The target is a CBS domain-containing protein from Myxococcota.

Target sequence: MSADLSETATAVARRMREFRVGCVVVTQGARAIGILTDRDLVLRVMADALEPEKTLVSEIVTYDPTTLQQSDSIETALRLMRERGVRRLPIVRYDGKVTGIVTADDLTVLLAEELADLGAGIQHNVESTESR

Starting minibinder: SEYSEDEPRRIKSKAVALWSEEFSDGEFEEEIEEFKEMEEYSEIADALRYAAELFAKRGKEEYARVFEMQAEVFEILASQ

The predicted pose of the binder on its target:
Amino acid sequence: MSADLSETATAVARRMREFRVGCVVVTQGARAIGILTDRDLVLRVMADALEPEKTLVSEIVTYDPTTLQQSDSIETALRLMRERGVRRLPIVRYDGKVTGIVTADDLTVLLAEELADLGAGIQHNVESTESR
Amino acid sequence: SEYSEDEPRRIKSKAVALWSEEFSDGEFEEEIEEFKEMEEYSEIADALRYAAELFAKRGKEEYARVFEMQAEVFEILASQ
Repeated sequence: MSADLSETATAVARRMREFRVGCVVVTQGARAIGILTDRDLVLRVMADALEPEKTLVSEIVTYDPTTLQQSDSIETALRLMRERGVRRLPIVRYDGKVTGIVTADDLTVLLAEELADLGAGIQHNVESTESR
Repeated sequence: SEYSEDEPRRIKSKAVALWSEEFSDGEFEEEIEEFKEMEEYSEIADALRYAAELFAKRGKEEYARVFEMQAEVFEILASQ
């Protein structure tokens, strides 16, 4: 889920509600240039009493977010999440194009699936060496 | 997933399956049953770190690493 710098805070909030997401990647073209969360809307728009329909994403976005590449390890993702106090990291190609967002919940599922695949491989190897 | 409020239970169920599979002789049955009933993320994380230690003692280093990383996920969730 993404947004442009020229969109209003209201438009982003409605998109978050409609798609049941707590953040959007802010893009210029296809490149990830920022991240904006529902917490940012509360703290940077509502708490400052700004008008949401007149407040642009460019005024409230976190620029230059920590990102991942698809080749980054799960350990790197977890370290960055812990160090930056975030549950979500945009995934980008080396050219900066956004390909997705990874969440802490996604990592737990991914870790369980990777281990299950390894266990299946170990079991397959044992069974394939057994006499028939 | 449409089951966002069930997401922690689904994730936790996968950990239970792996723990139960590797210690199927019943050695840690009570600990696993307690873990199934845990609801607090910080408690879940502590239990996963305990399980990781058990895997490491049996030379199951990849399982230990995965359980440690799962514990880190629950710690992140607890802090947010």

All structures and binding effects here are computed rather than measured, and they may be mistaken.

## Variant 1

Problem: Is the starting design predicted to be a worse binder after I11Y+R65H+Q70N?

Solution: Yes, it is predicted to bind worse, so the start remains the current lead. There, binder I11 rests on target T108, Q70 rests on target L111, and R65 forms a salt bridge with target E75. The variant cannot be placed reliably. A mostly neutral histidine would weaken the salt bridge, but any of the edits could be responsible.

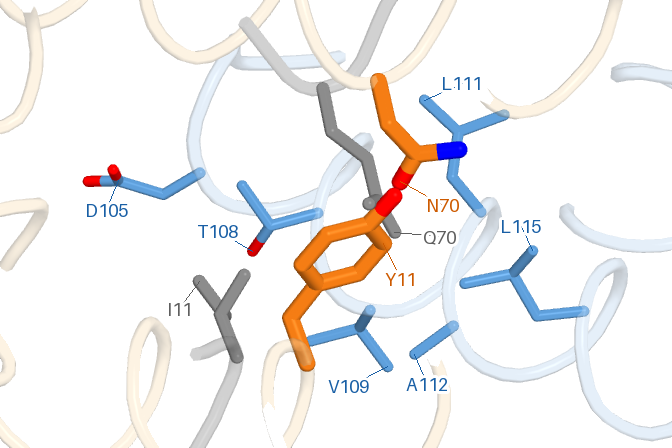
I11Y and Q70N near target T108 and L111, with old side chains in gray, new ones in orange and target residues in blue. Here and below, any dashes link polar atoms that lie close in one sampled model; only those that persist from model to model count as bonds in the text.

## Variant 2

Problem: Can E53R+V66I+M69K be regarded as beneficial for engaging the target?

Solution: No, the combination is modelled as detrimental and leaves the pose uncertain. In the current lead, binder E53 makes no lasting contact, V66 touches target L115, and M69 lies across target E75, L78 and L111. Putting lysine's charge against those leucines is a plausible cost.

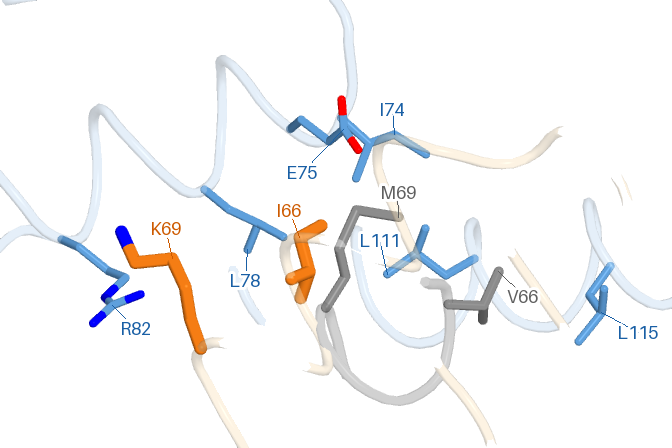
M69K and V66I, overlaid on the earlier pose, near target E75, L78, L111 and L115.

## Variant 3

Problem: Does K14L hurt predicted binding?

Solution: No, it helps, and this variant becomes the current lead. Binder K14 touches target A112, yet its replacement holds no steady contact. Instead the binder shifts, bringing its F28 against target A112 and L115, and its E29 near the like-charged target E113. The edit may work by favoring a different seating, which leucine's own contacts do not explain.

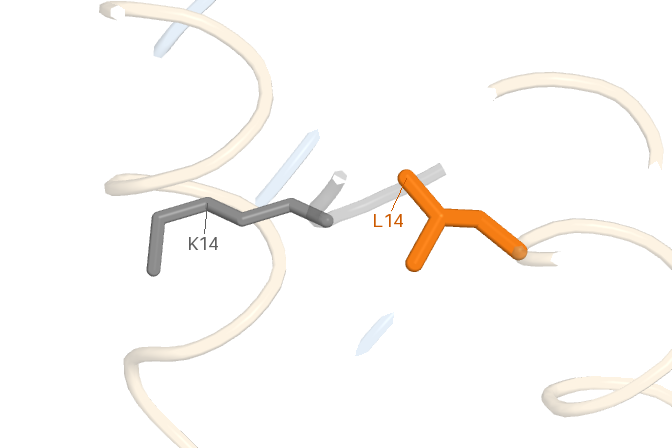
K14L, with the old binder overlaid on the new pose and no target residue close enough to draw.

## Variant 4

Problem: Is the current lead expected to be a worse binder after E62L+F67H+F74W?

Solution: Yes, it is expected to bind far worse, with no dependable pose. Before the edits, binder E62 meets target L118, F67 meets target L115, and F74 meets target T108. Histidine offers a more polar face to L115 and tryptophan needs extra room, so either could disturb the fit.

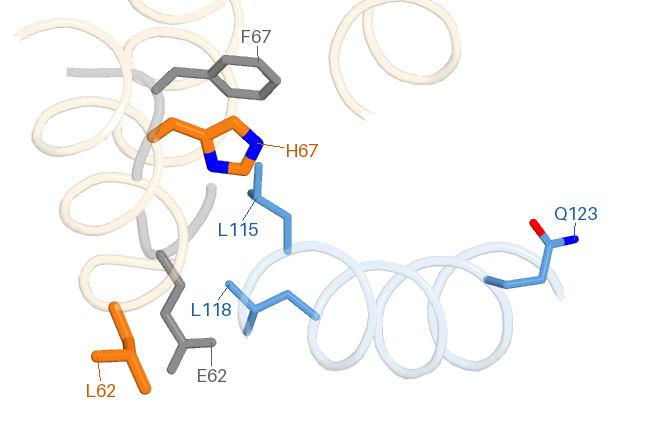
F67H and E62L near target L115, L118 and Q123.

## Variant 5

Problem: Should D25N+Y63D+V66E be considered beneficial for target engagement?

Solution: No, it is predicted to be highly detrimental, and the binder's position becomes unclear. In the current lead, binder D25 only grazes target A116. Binder Y63 covers target L118 and hydrogen-bonds to the backbone of L118 and G119, while V66 sits among target L111, E114 and L115. The new acids probably lose water contacts against the leucines, and E66 may also repel target E114.

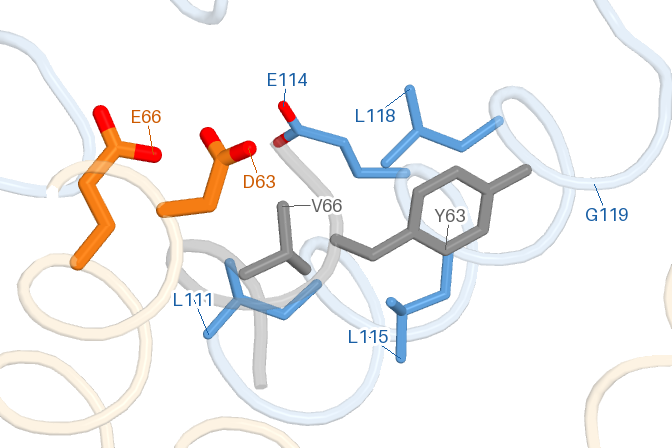
Y63D and V66E, overlaid on the earlier pose, near target L111, E114, L115 and L118.

## Variant 6

Problem: Does V73K+I76V hurt binding in the model?

Solution: Yes, it hurts greatly, and no reliable pose emerges. In the current lead, binder V73 nestles against target A104, L107 and T108, and I76 touches target R87. Burying lysine in that largely nonpolar spot is the likelier problem, though shortening position 76 could contribute.

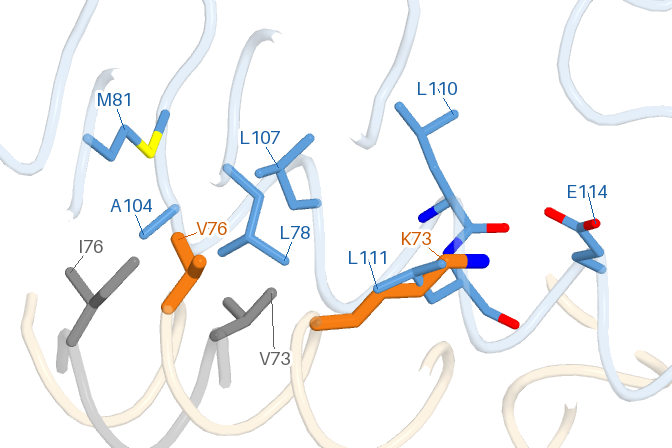
V73K and I76V, overlaid on the earlier pose, near target L78, M81, A104 and L107.

## Variant 7

Problem: Does I11S+Y63F+Q70S leave a worse predicted binder than the current lead?

Solution: No, it is predicted to bind better and takes over as the current lead. Binder I11 has lost steady contact by this point, while S11 brushes target T108, A112 and L115. F63 stays on target L118 without tyrosine's backbone hydrogen bonds. S70 gives up glutamine's bond to the target T108 backbone and lightly touches target L111 and L115.

The pose shifts again: binder L14 reaches target A112 and L115 in place of F28, E7 reaches target V109, and E29 leaves target E113. The smaller side chains may let the binder's first helix settle against the target, though no edit can be credited alone.

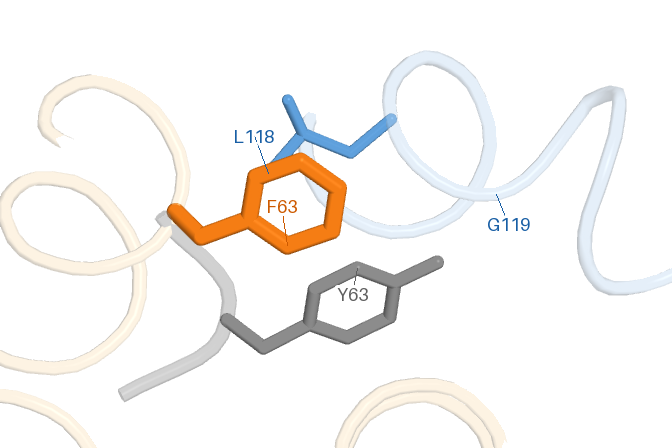
Y63F beside target L118 and G119.

## Variant 8

Problem: Can A15L+E31N+M69L be regarded as beneficial in the prediction?

Solution: No, it is detrimental. Binder A15's slight contact with target L115 disappears with leucine, and position 31 stays clear of the target. L69 keeps methionine's contacts with target E75, L78 and L111 but misses I74. Binder L14, L18 and E22 also lose hold of target L115, L118 and I122, respectively, suggesting that the bulkier L15 nudges the first helix away.

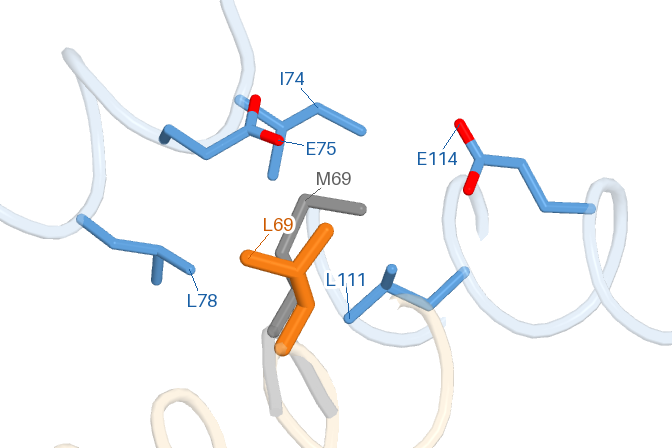
M69L among target I74, E75, L78 and L111.

## Variant 9

Problem: Is E62R+V73L expected to hurt binding?

Solution: No, it is expected to help, and both edits enter the current lead. Binder R62 keeps glutamate's contact with target L118 and adds a salt bridge to target E114. L73 retains valine's contacts with target L78, T108 and L111 and also reaches A104. Better charge matching and fuller packing could both contribute.

Elsewhere, binder E7 and P8 meet target T108, and the L77 backbone takes over from Q80 in hydrogen-bonding to target R87. Binder E72 loses its contact with target L78.

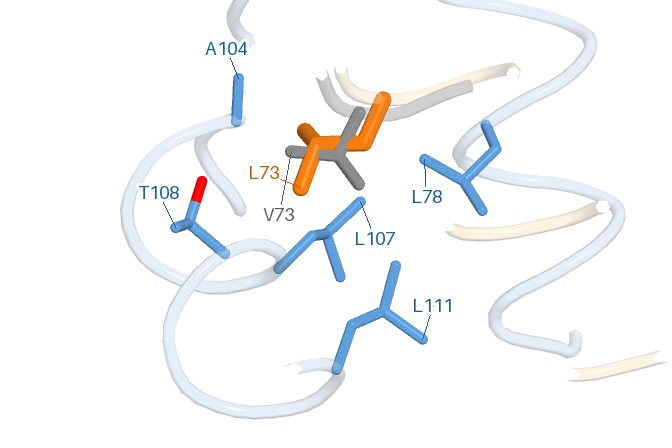
V73L among target L78, A104, T108 and L111.

## Variant 10

Problem: Is the current lead modelled as a worse binder after P8A?

Solution: No, it is modelled to bind about the same, and the edit is not kept. Binder P8 rests on target T108, which alanine only skims. Binder S4 and the I76 backbone gain hydrogen bonds to target D105 and R87, respectively, while Q80 loses one to the target G85 backbone. Proline's contact appears dispensable.

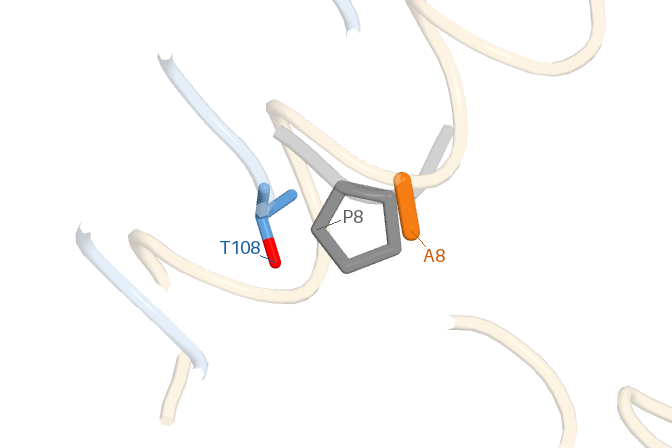
P8A beside target T108.

## Variant 11

Problem: Can L77E be counted as beneficial for predicted engagement?

Solution: No, it is strongly detrimental, and the pose can no longer be trusted. Binder L77 hydrogen-bonds to target R87 through its backbone, which glutamate could also do, so that contact does not explain the result. Leucine may instead support the binder's fold or the packing nearby. An arginine in the neighborhood is no guarantee that an acid will suit.

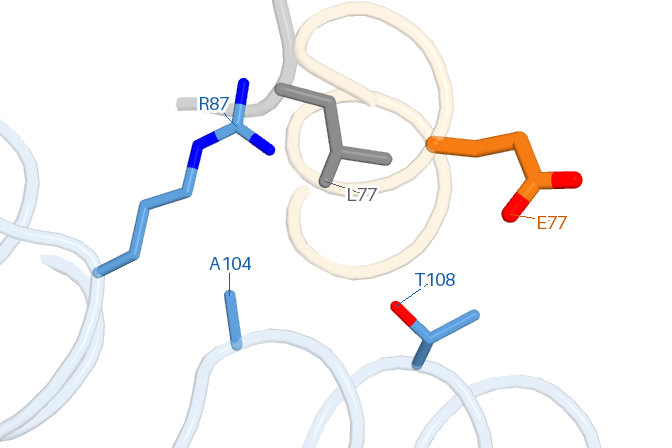
L77E, overlaid on the earlier pose, near target R87, A104 and T108.

## Variant 12

Problem: Does I76F+Q80L hurt computed binding?

Solution: Yes, it hurts. Binder F76 keeps isoleucine's contacts with target L78 and R82 but trades M81 for A104. L80 still touches target R87, yet cannot make glutamine's hydrogen bond to the target G85 backbone. Binder M69 also leaves target L78, and the L77 backbone bond to target R87 goes. A new bond from the binder Y3 backbone to target D105 apparently does not compensate.

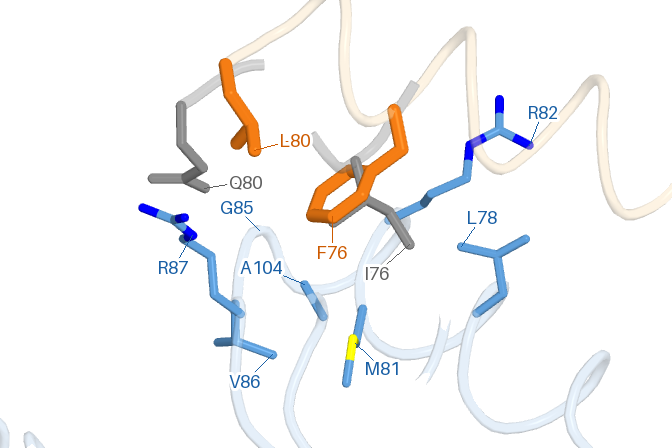
I76F and Q80L near target L78, M81, R82, G85 and R87.

## Variant 13

Problem: Is the design predicted to be a worse binder after E7L+P8A+S11L?

Solution: No, it is predicted to bind better and becomes the current lead. Binder L7 keeps glutamate's contacts with target T108 and V109 and adds D105, without bringing a like charge to it. Where S11 makes only glancing contact, L11 sits firmly against target T108, L111, A112 and L115. Binder S4 gains a hydrogen bond to target D105, though L14 loses target A116.

Binder A8 again skims target T108. Since P8A alone changes little, the leucines probably supply the gain by covering more nonpolar surface.

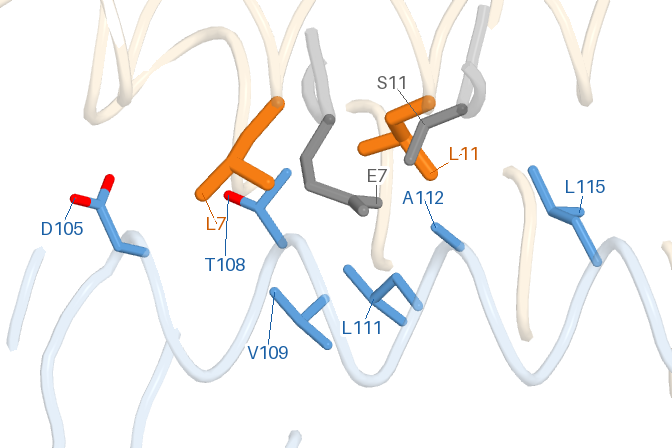
E7L and S11L along target D105, T108, V109, L111, A112 and L115.

## Variant 14

Problem: Can L18V+E72P+I76V be regarded as beneficial for modelled engagement?

Solution: No, it is severely detrimental. Shortening binder L18 moves its contact from target L118 to L115. P72 still touches target R82 but loses glutamate's salt bridge to it, along with the contact to target L78. V76 trades target L78 for R87, and binder M69 loses L78 too. Uncovering this leucine is probably costly, and proline may also distort the binder's fourth helix.

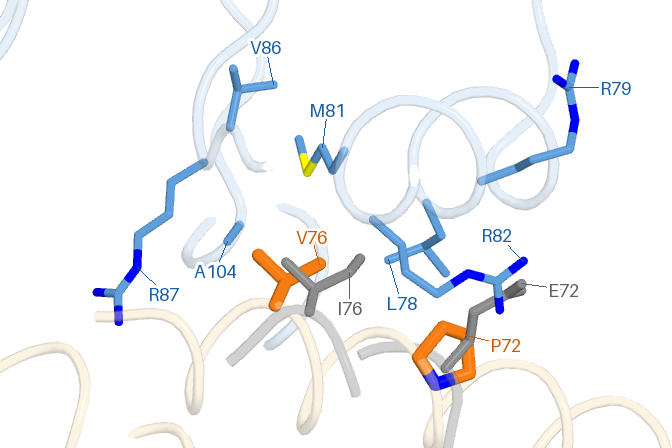
I76V and E72P near target L78, M81, R82 and R87.

## Variant 15

Problem: Is E31A+M69L+E72D predicted to hurt binding?

Solution: No, predicted binding is essentially unchanged, and the current lead stands. Binder position 31 remains out of contact, L69 again gives up only target I74, and D72 preserves the salt bridge with target R82 and the contact with L78. A shorter acid seems adequate here. The tolerance of M69L also suggests that variant 8 suffers mainly from its other edits.

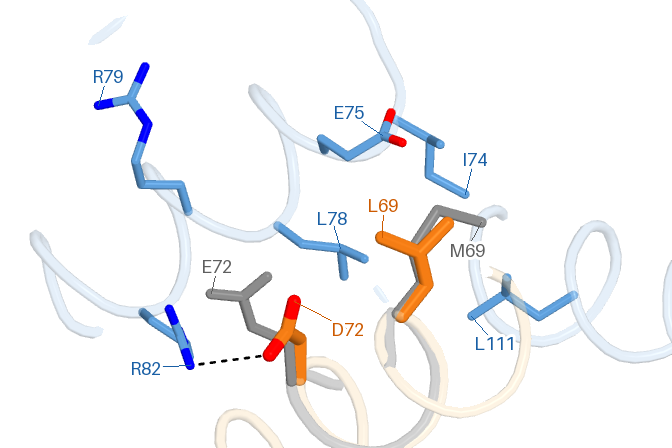
M69L and E72D near target I74, E75, L78, R82 and L111.

## Variant 16

Problem: Is the current lead expected to be a worse binder after V66I?

Solution: No, it is expected to bind about the same, so valine stays. Either side chain at binder position 66 lies against target E114, L115 and L118, and the extra carbon finds no new partner. This points toward the accompanying edits as the trouble in variant 2, although that variant has a different parent.

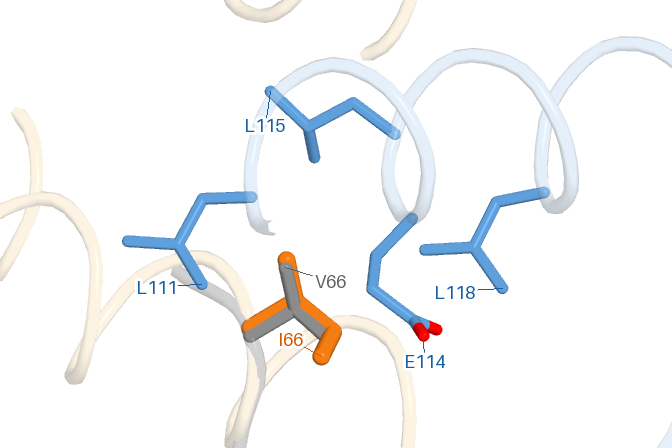
V66I beside target E114, L115 and L118.

## Variant 17

Problem: Can V66Q+F67H+L77M be seen as beneficial for engaging the target?

Solution: No, it is computed to be very detrimental, with no credible placement. In the current lead, binder V66 and F67 both cover target L115, V66 also meets target E114 and L118, and the L77 backbone bonds to target R87. Making the covering residues polar plausibly weakens this patch, in keeping with variants 4 and 5. The effect of L77M cannot be separated.

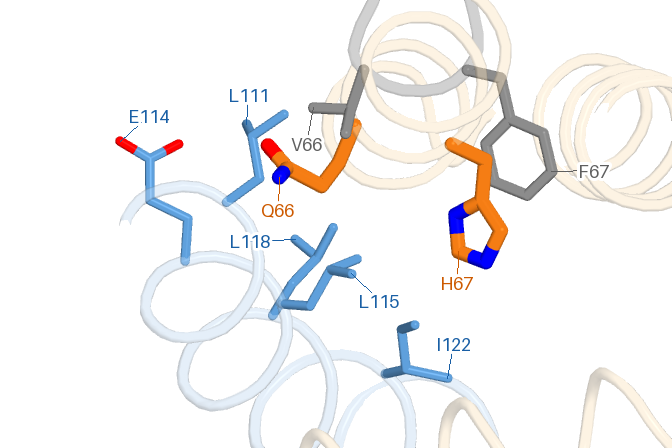
V66Q and F67H near target E114, L115 and L118.

## Variant 18

Problem: Does L7Y+A8N+Q80L hurt binding in the prediction?

Solution: Yes, it hurts, and the edits are dropped. Binder Y7 keeps leucine's contacts with target T108 and V109 but loses D105, while N8 grazes target T108 much as alanine does. L80 touches target R87 more lightly than glutamine does. The binder L77 backbone bond to target R87 disappears, as in variant 12, hinting that the shared Q80L unsettles this end of the interface.

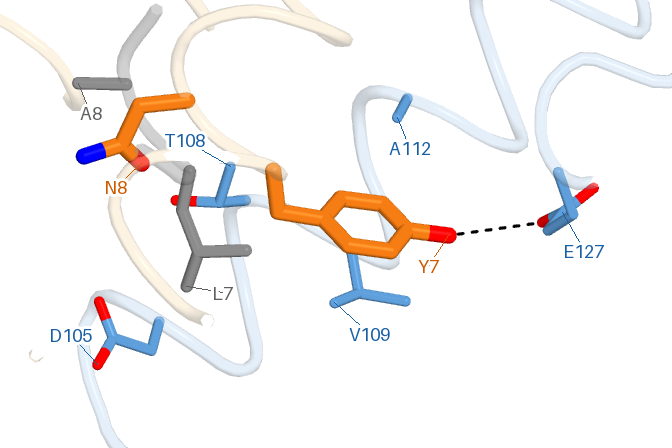
L7Y and A8N near target D105, T108 and V109.

## What the predictions favor

The best design overall is variant 13, which is predicted to bind far better than the start and has a confidently modelled interface. Relative to the start, it carries E7L+P8A+I11L+K14L+E62R+Y63F+Q70S+V73L.

Final sequence: SEYSEDLARRLKSLAVALWSEEFSDGEFEEEIEEFKEMEEYSEIADALRYAAELFAKRGKERFARVFEMSAELFEILASQ

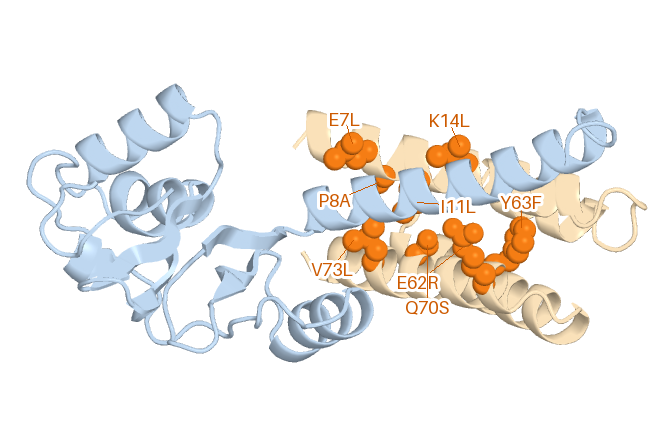
The final complex, with the target in pale blue, the binder in pale orange and side chains that differ from the start as orange spheres.

The predictions favor a largely nonpolar face built from the binder's first and fourth helices. On the first, leucines at 7, 11, 14 and 18 follow the target helix from D105 to L118. On the fourth, F63, F67 and valine or isoleucine at 66 cover target L115 and L118. Methionine or leucine at 69, with L73 and I76, covers the patch around target L78, M81 and L111. Binder L77 is worth keeping, and a small serine suits position 70 in this arrangement.

Around that face, the favored charges complement the target: binder R62 for target E114, binder R65 for target E75, and an acid at 72 for target R82, which the binder's own E75 also bridges. Glutamine at 80 appears preferable to leucine.

The predictions argue most directly against glutamate at binder position 77. With less certainty, since these edits come in combinations, they also disfavor charges at 63, 66, 69 and 73, polar replacements at 66 and 67, proline at 72, and either valine or phenylalanine at 76.